Interviewer: The target is a DUF6314 domain-containing protein from Actinocatenispora, and the binder is a 74-residue miniprotein.

Target sequence: MNDVRYPVPDTLGYLTGRWRLDRRLTDARAGQTGTFTGVGEFVPVPGGLDYAERGELTFGPHRGPAWRRLRYRSDGELVRVEFDDGRFFHDLDLRGGGWSVTHPCRADGYAGEFRVTSADTFVQDWTVTGPAKDLHLLTTFDRA

Starting binder: MKATKKQIKEMKEIVKKLPPGNPEKHPGSDWGNMEVLESIIKMFNNGDLKAALALIDFLLPEEAAEQIKEILAR

Predicted structure:
């Protein structure tokens, strides 16, 4: 039942606009969990979208503002997702309703799974594993 | 049992130079590290050393985390 896929005609078109975010962060090594709740927005720019999220991070007794910026750029049939400084992060194609990616970072591995579940909802499921890491980030995006 | 004014000043000098978030650890959001330090000091001052250490180790980059722990251990 968790394997619902909702194809979309265009990745950038689907993402464009405002989304409510709910993220669960789990650090299995420390036995700790955290959350992020906020708003994300994909804004059209030449060649793609600029993404910004802002909201509140809760981790243990810490509660404070959190934010992120990413760049989404058309790259042939795919979308190139970049960090705010332009470095490559991963590719993306949501037209089939899902997408799996990996991103190596030194001794760690980042594995991401995107699932489009409706016209108005998608999920990102990231796992970060390495010699000293075992993190899970599950984010639900609901169109605002 | 509380962090001294000198310890707090030293920790603020370390943290104010950090980029947002913890780029060493995850693809999630960035955050303000001064707000994180305020939470760490609050937990330390309340005697909740376990909570303070958990925040230090997860939310701060490794070098800063080691420096903050050293300062608080004095």
């Amino acid at each position: 039942m968790n394997d619902v896929r909702y194809p979309v005609p265009d990745t950038l078109g689907y993402l464009t606009g405002r989304w409510r975010l709910d993220r669960r962060l789990t650090d299995a090594r420390a036995g700790q969990t955290g959350t992020f709740t906020g708003v994300g927005e994909f804004v059209p720019v030449p060649g793609g979208l600029d993404y910004a999220e802002r909201g509140e991070l809760t981790f243990g007794p810490h509660r404070g503002p959190a934010w992120r910026r990413l760049r989404y750029r058309s790259d042939g049939e795919l979308v190139r997702v970049e960090f705010d400084d332009g470095r490559f992060f991963h590719d993306l194609d949501l037209r089939g309703g899902g997408w799996s990616v990996t991103h190596p970072c030194r001794a760690d591995g980042y594995a991401g799974e995107f699932r489009v579940t409706s016209a108005d909802t998608f999920v990102q499921d990231w796992t970060v594993t390495g010699p000293a890491k075992d993190l899970h980030l599950l984010t639900t995006f609901d169109r605002a | 049992m509380k962090a001294t004014k000198k310890q707090i000043k030293e920790m603020k000098e370390i943290v104010k130079k950090l980029p947002p978030g913890n780029p060493e650890k995850h693809p999630g959001s960035d955050w303000g590290n001064m707000e994180v330090l305020e939470s760490i000091i609050k937990m330390f001052n309340n005697g909740d050393l376990k909570a303070a250490l958990a925040l230090i180790d997860f939310l701060l980059p490794e070098e800063a985390a080691e420096q903050i722990k050293e300062i608080l251990a004095r």

Where do they meet?

Designer: The site lies mostly on the target's strands and mixes aromatic, aliphatic and charged side chains. The binder covers it with a long loop and its second and third helices. All the structures and binding effects here come from computation, with no measurement behind them.

Interviewer: What does the binder replacement S39M do?

Designer: Ser39, in helix 2, lies against the target's His62 and hydrogen-bonds to it. With methionine the modelled interface deteriorates sharply. The mutant has no reliable placement, possibly because the longer side chain gives up that bond and crowds the histidine.

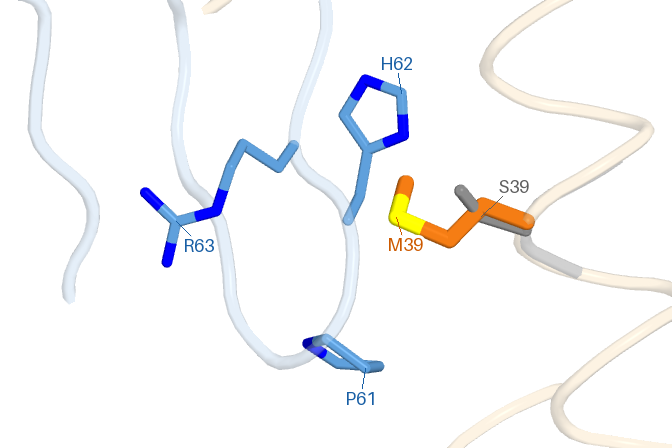
S39M is overlaid on the earlier pose near target Pro61, His62 and Arg63, with the old side chain gray, the new one orange and target residues blue. Each close-up shows one of several predicted models, with close polar atoms joined by dashes; a bond that most other predictions lack is treated as absent in the text.

Interviewer: And P27Q, in the loop?

Designer: Pro27 touches the target's Phe89, Tyr110 and Trp126, and its backbone hydrogen-bonds to target Arg68. The modelled interface deteriorates greatly, leaving the binder's position uncertain. Flexible, polar glutamine probably neither shapes the loop as proline does nor suits those aromatic neighbours.

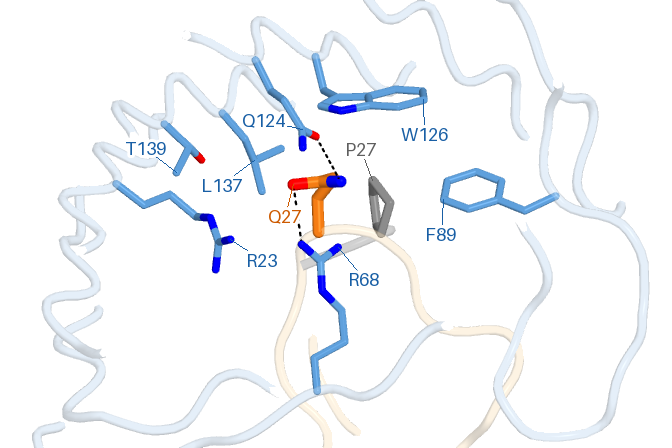
P27Q is shown with target residues including Arg68, Phe89 and Trp126.

Interviewer: What about L55F?

Designer: Leu55, in helix 3, nestles among the target's Phe59, Pro61 and His62. Here the modelled interface deteriorates severely, and no convincing arrangement emerges. Phenylalanine is also hydrophobic, so its bulk or flat shape is the likelier problem.

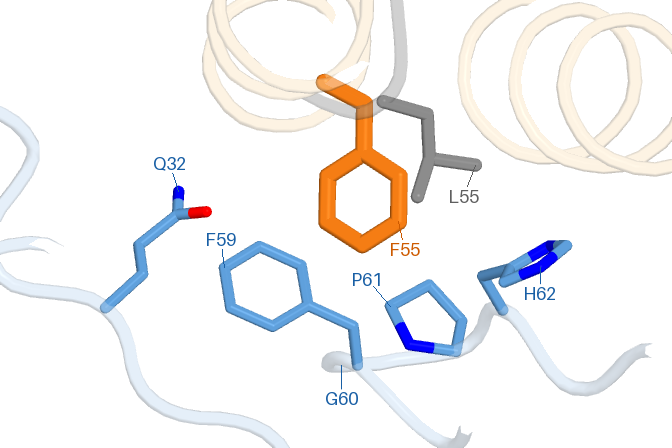
L55F appears beside target Phe59, Pro61 and His62.

Interviewer: How does V36E+A51E fare?

Designer: Val36 in helix 2 contacts target His62, and Ala51 in helix 3 contacts target Pro61. The pair makes the modelled interface deteriorate heavily, with no dependable docking. Burying carboxylates at small nonpolar contacts may be costly, though neither replacement can be blamed alone.

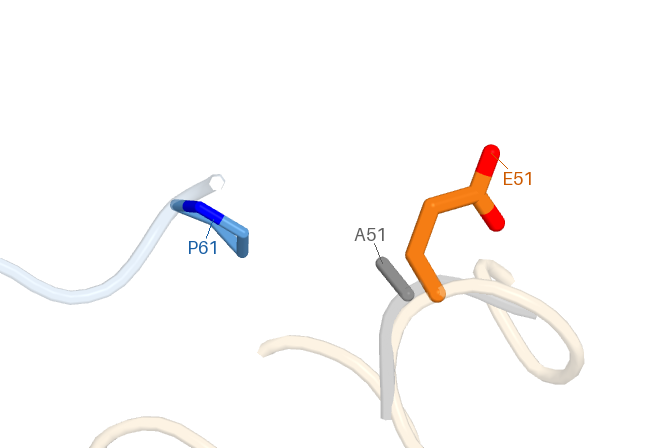
A51E is overlaid on the earlier pose next to target Pro61.

Interviewer: What happens with S39A?

Designer: This removes the hydroxyl that bonds to target His62. The modelled interface deteriorates steeply, and the binder cannot be placed with confidence. Since small alanine shares methionine's fate, the missing hydrogen bond is a more plausible common cause than crowding.

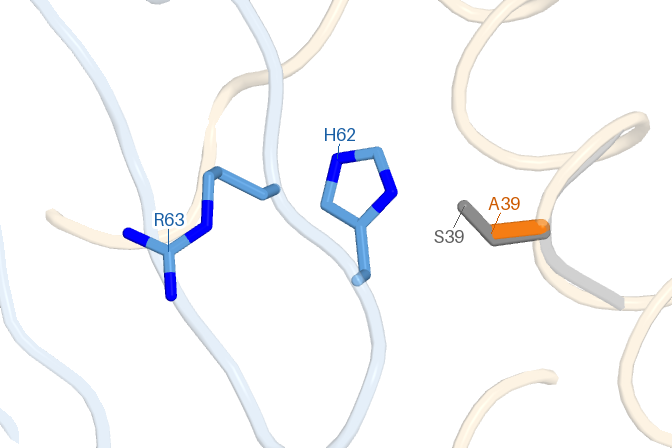
S39A is overlaid on the earlier pose by target His62 and Arg63.

Interviewer: And the loop pair D30I+W31M?

Designer: Asp30 rests on target Trp67, with a hydrogen bond between their backbones, while Trp31 touches target Leu57. The modelled interface deteriorates by a wide margin, leaving no trustworthy contacts to inspect. Branched isoleucine might distort the backbone pairing, or the tryptophan ring might be missed. The starting binder remains the best design so far.

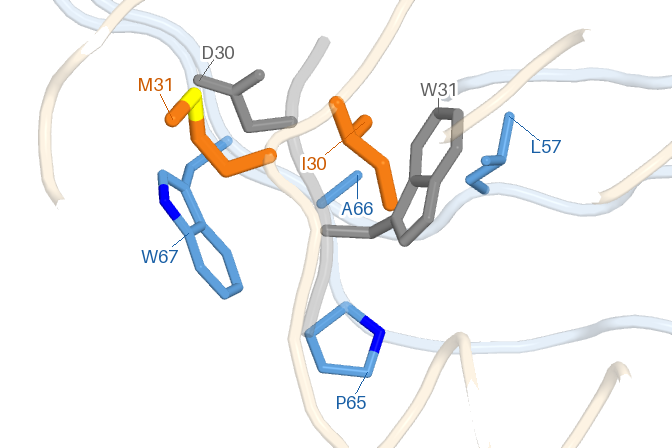
D30I+W31M is shown with target Leu57, Pro65, Ala66 and Trp67.

Interviewer: What does S29F do?

Designer: Ser29, in the loop, hydrogen-bonds to the target's Arg23 and Glu53 and touches its Phe36. The modelled interface improves greatly, making this the best design so far. The new ring lies against target Arg23, Arg68 and Leu137, and the binder shifts. Binder Lys25 gains a backbone hydrogen bond to target Lys133, and binder Gly32 pairs with the backbone of target Pro65. Meanwhile binder Pro27 loses its bond to target Arg68 and its contacts with Tyr110 and Trp126. Arginines offer broad surfaces for an aromatic ring, and that packing, with the new backbone bonds, probably outweighs the losses.

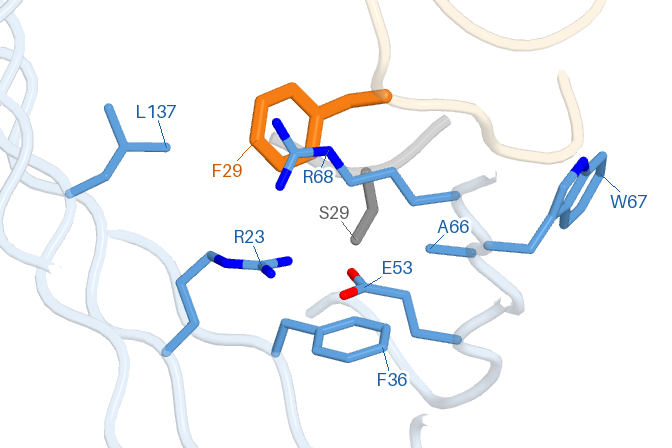
S29F is shown among target Arg23, Phe36, Glu53, Arg68 and Leu137.

Interviewer: With Phe29 carried forward, what about G28A?

Designer: Gly28 makes a backbone hydrogen bond from the loop to target Arg68. Adding a methyl group makes the modelled interface deteriorate sharply. That bond survives and binder Pro27 regains target Tyr110, but binder Lys25 loses its bond to target Lys133. The loop may need a conformation that glycine adopts more easily.

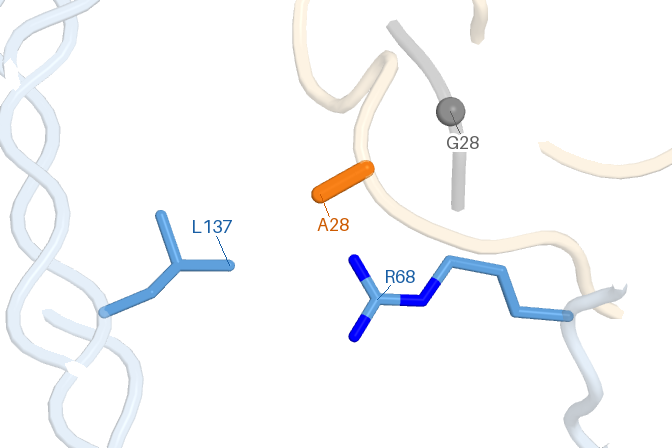
G28A is shown near target Arg68 and Leu137, with the old binder overlaid on the new pose.

Interviewer: And F29I?

Designer: Phe29 sits against the target's Arg23, Arg68 and Leu137. With isoleucine the modelled interface deteriorates greatly. The side chain meets target Phe36 and Ala66 instead, and the backbone bonds from binder Lys25 and Gly32 disappear. Hydrophobicity alone seems insufficient, and the ring's reach and flatness probably matter.

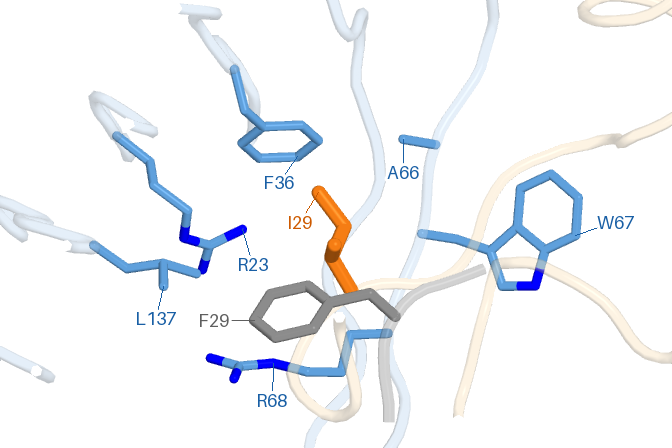
F29I appears with target Arg23, Phe36, Ala66, Arg68 and Leu137.

Interviewer: How does V36L+F58R compare?

Designer: Val36 touches target His62, while Phe58, in helix 3, touches target Leu25, Asp27 and Phe59. The modelled interface deteriorates severely. Leu36 still meets the histidine, and Arg58 forms a salt bridge with target Asp27 and a hydrogen bond to the backbone of target Ala132. However, it leaves Leu25, and binder Leu59 parts from target His62. The polar gains may not repay the lost packing, although the two replacements cannot be separated.

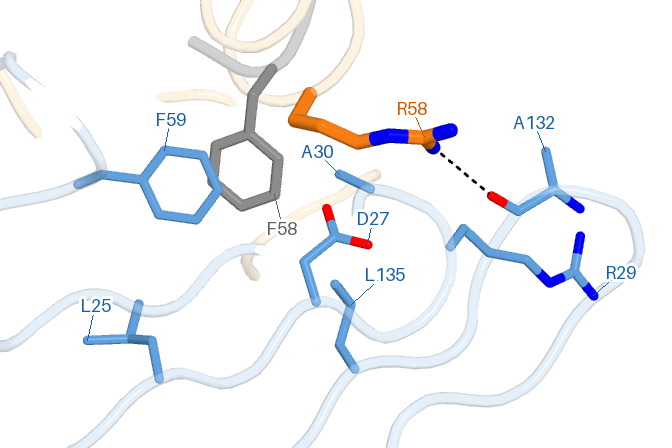
F58R is shown with target Leu25, Asp27, Phe59 and Ala132.

Interviewer: What about G32I+M43A?

Designer: Gly32, in the loop, pairs with the backbone of target Pro65, and Met43, in helix 2, leans on target Pro61. The modelled interface improves, so both join the best design so far. Ile32 covers target Pro65 and Trp67, while Ala43 hardly reaches Pro61. Binder Pro27, Ala54 and Phe58 gain contacts with target Phe83, Gln32 and Leu135, respectively. Binder Gly28 loses its bond to target Arg68, and binder Leu59 leaves target Phe59. Isoleucine's added nonpolar surface could explain the gain, but neither replacement appears alone.

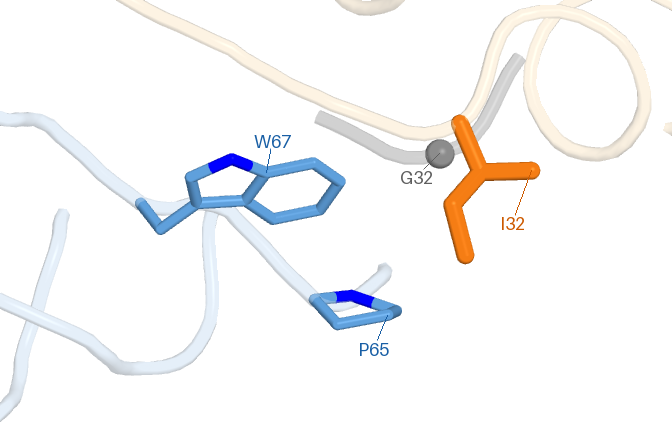
G32I is shown beside target Pro65 and Trp67.

Interviewer: On that background, what does S39F do?

Designer: Ser39 still hydrogen-bonds to target His62. The modelled interface deteriorates drastically, with no credible placement for the mutant. Methionine, alanine and phenylalanine differ widely in size but all lack the hydroxyl, which again points to the hydrogen bond.

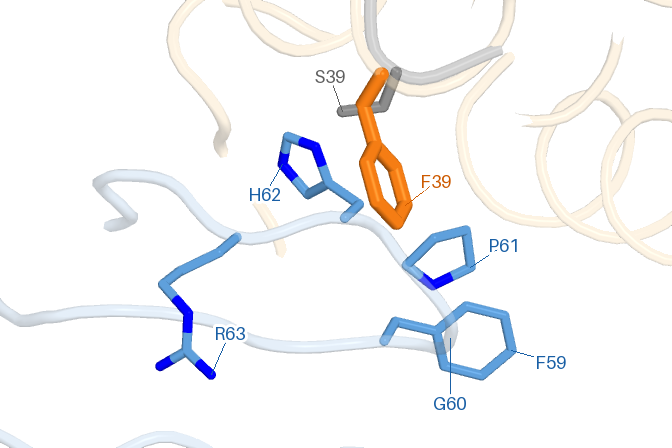
S39F is overlaid on the earlier pose near target Phe59, Pro61 and His62.

Interviewer: And G28Y+E35S?

Designer: Gly28 now only grazes the target's Trp67, Arg68, Arg69 and Phe83, while Glu35, in helix 2, rests on target Pro65. The modelled interface deteriorates. Tyr28 makes a backbone bond to target Arg68 and reaches a patch including Phe89, Tyr110 and Trp126, but Ser35 makes little contact. The bond to target Lys133 passes from binder Lys25 to Glu24, and binder Asp30 loses a hydrogen bond to target Trp67. Either loop rearrangement or the shorter side chain at position 35 could offset the added packing.

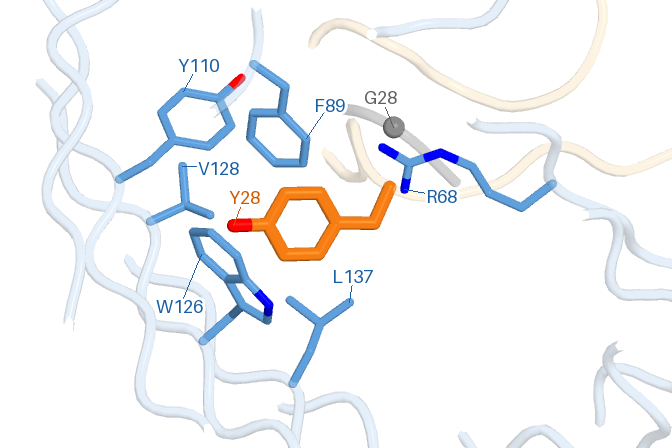
G28Y is shown with target Arg68, Phe89, Tyr110 and Trp126, with the old binder overlaid on the new pose.

Interviewer: What happens with K25R+F58I?

Designer: Lys25, in the loop, touches target Lys133 and bonds to it through the backbone. Phe58 spans target Leu25, Asp27, Phe59 and Leu135. In this mutant the modelled interface deteriorates. Arg25 adds a backbone bond to target Tyr110 but brings its positive charge close to Lys133, while Ile58 misses both target leucines. Repulsion, reduced packing or both may be responsible.

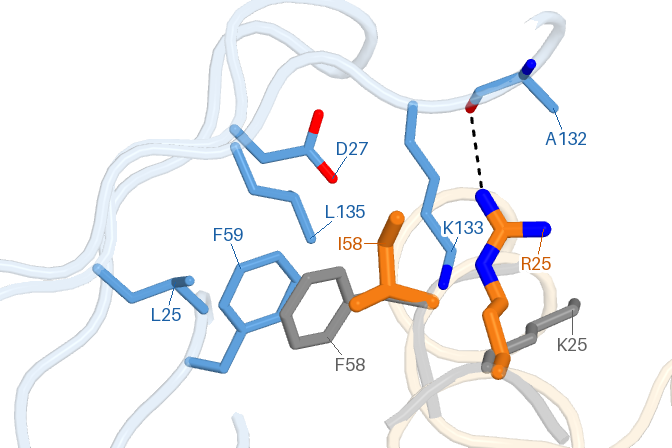
K25R+F58I appears with target Leu25, Asp27, Phe59, Lys133 and Leu135.

Interviewer: And A51L?

Designer: Ala51 sits against target Pro61. Leucine makes the modelled interface deteriorate sharply. It keeps that contact, but binder Leu55 loses target His62 and binder Phe58 loses target Leu25. A larger side chain probably props helix 3 away, which would also fit the mutant containing A51E.

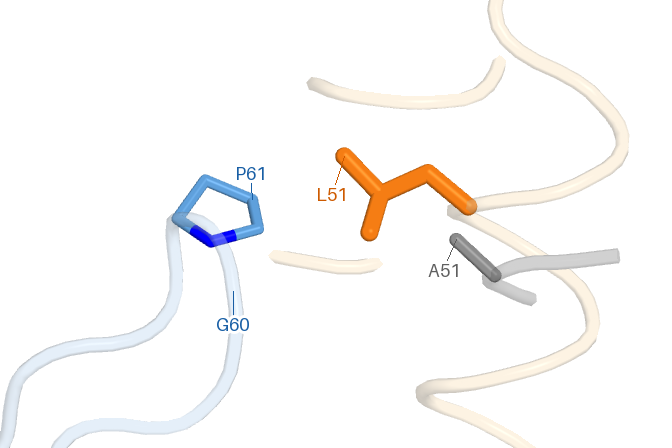
A51L is shown next to target Gly60 and Pro61.

Interviewer: What does D30K do?

Designer: Asp30 lies on target Trp67, pairs with its backbone and makes a further hydrogen bond to it. The modelled interface improves, and Lys30 enters the best design so far. It keeps the packing and backbone pairing but drops the extra bond, so the contacts do not explain the gain. Lysine's long, positively charged side chain may simply suit the tryptophan's surroundings better.

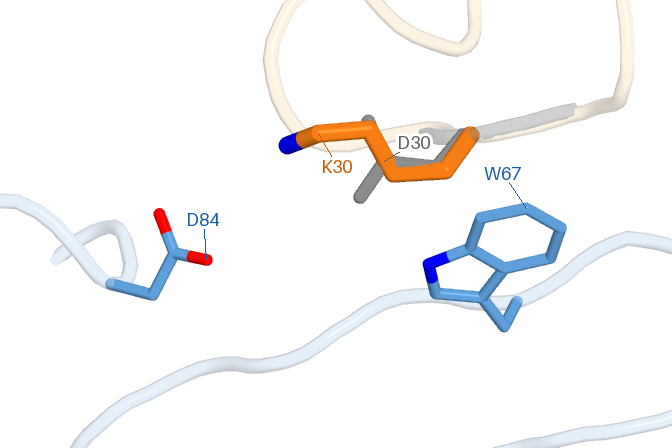
D30K is shown with target Trp67 and Asp84.

Interviewer: With Lys30 in place, how does G28F fare?

Designer: Gly28 has only glancing contact around target Arg68. With phenylalanine, the modelled interface deteriorates. Yet the ring reaches target Phe89, Tyr110, Trp126, Val128 and Leu137, and the backbone bonds to Arg68. Those gains cannot account for the outcome. Taken with alanine and tyrosine, it suggests that glycine's backbone freedom is worth more than filling this space.

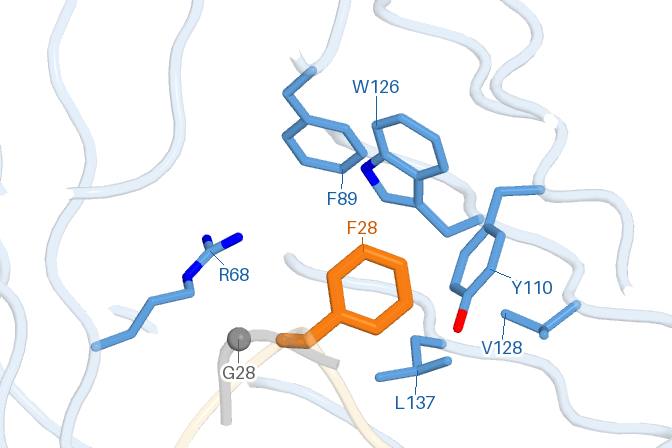
G28F is shown among target Phe89, Tyr110, Trp126 and Val128, with the old binder overlaid on the new pose.

Interviewer: And V36N?

Designer: Val36 offers a nonpolar surface to target His62. The modelled interface deteriorates with this replacement. Asn36 keeps the contact and adds a hydrogen bond to the histidine, while binder Phe58 loses target Asp27. The new bond may not repay the cost of stripping water from an amide.

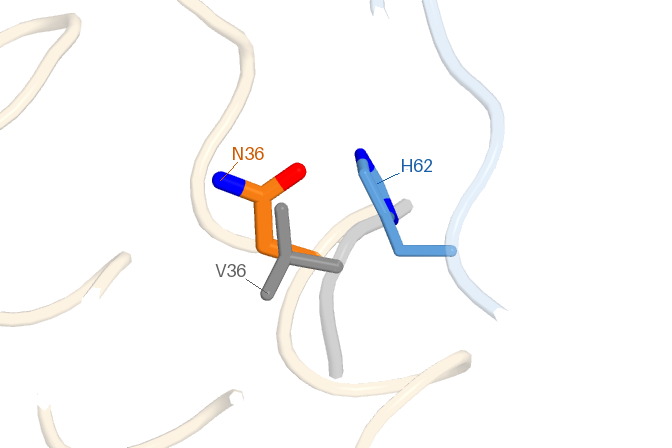
V36N is shown beside target His62.

Interviewer: Which design is best overall?

Designer: The one carrying S29F+D30K+G32I+M43A. Its modelled interface improves greatly over the start and is predicted with confidence.

Final binder: MKATKKQIKEMKEIVKKLPPGNPEKHPGFKWINMEVLESIIKAFNNGDLKAALALIDFLLPEEAAEQIKEILAR

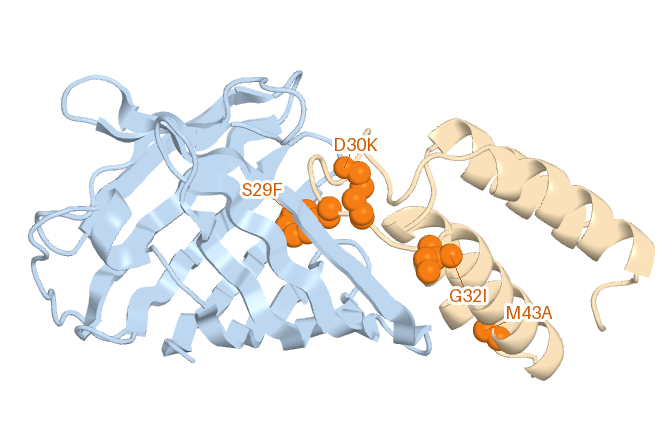
The final complex shows the target in pale blue and the binder in pale orange, with the side chains of S29F+D30K+G32I+M43A as orange spheres.

Interviewer: So what does this target want from a binder?

Designer: In the binder's loop, the predictions favor proline at 27, glycine at 28 and an aromatic ring at 29, against target Arg68 and Leu137. They prefer lysine to aspartate at 30, with its backbone paired to target Trp67. Binder Trp31 and Ile32 cover target Leu57, Pro65 and Trp67, though their support comes only from paired replacements.

On the helices, they favor a close fit around target Phe59, Pro61 and His62: a hydrogen-bonding serine at binder position 39, compact nonpolar valine at 36, small alanine at 51, leucine at 55 and probably phenylalanine at 58. They argue against removing the hydroxyl at 39, enlarging 28, 51 or 55, or making 27 or 36 polar, even where a replacement adds contacts of its own.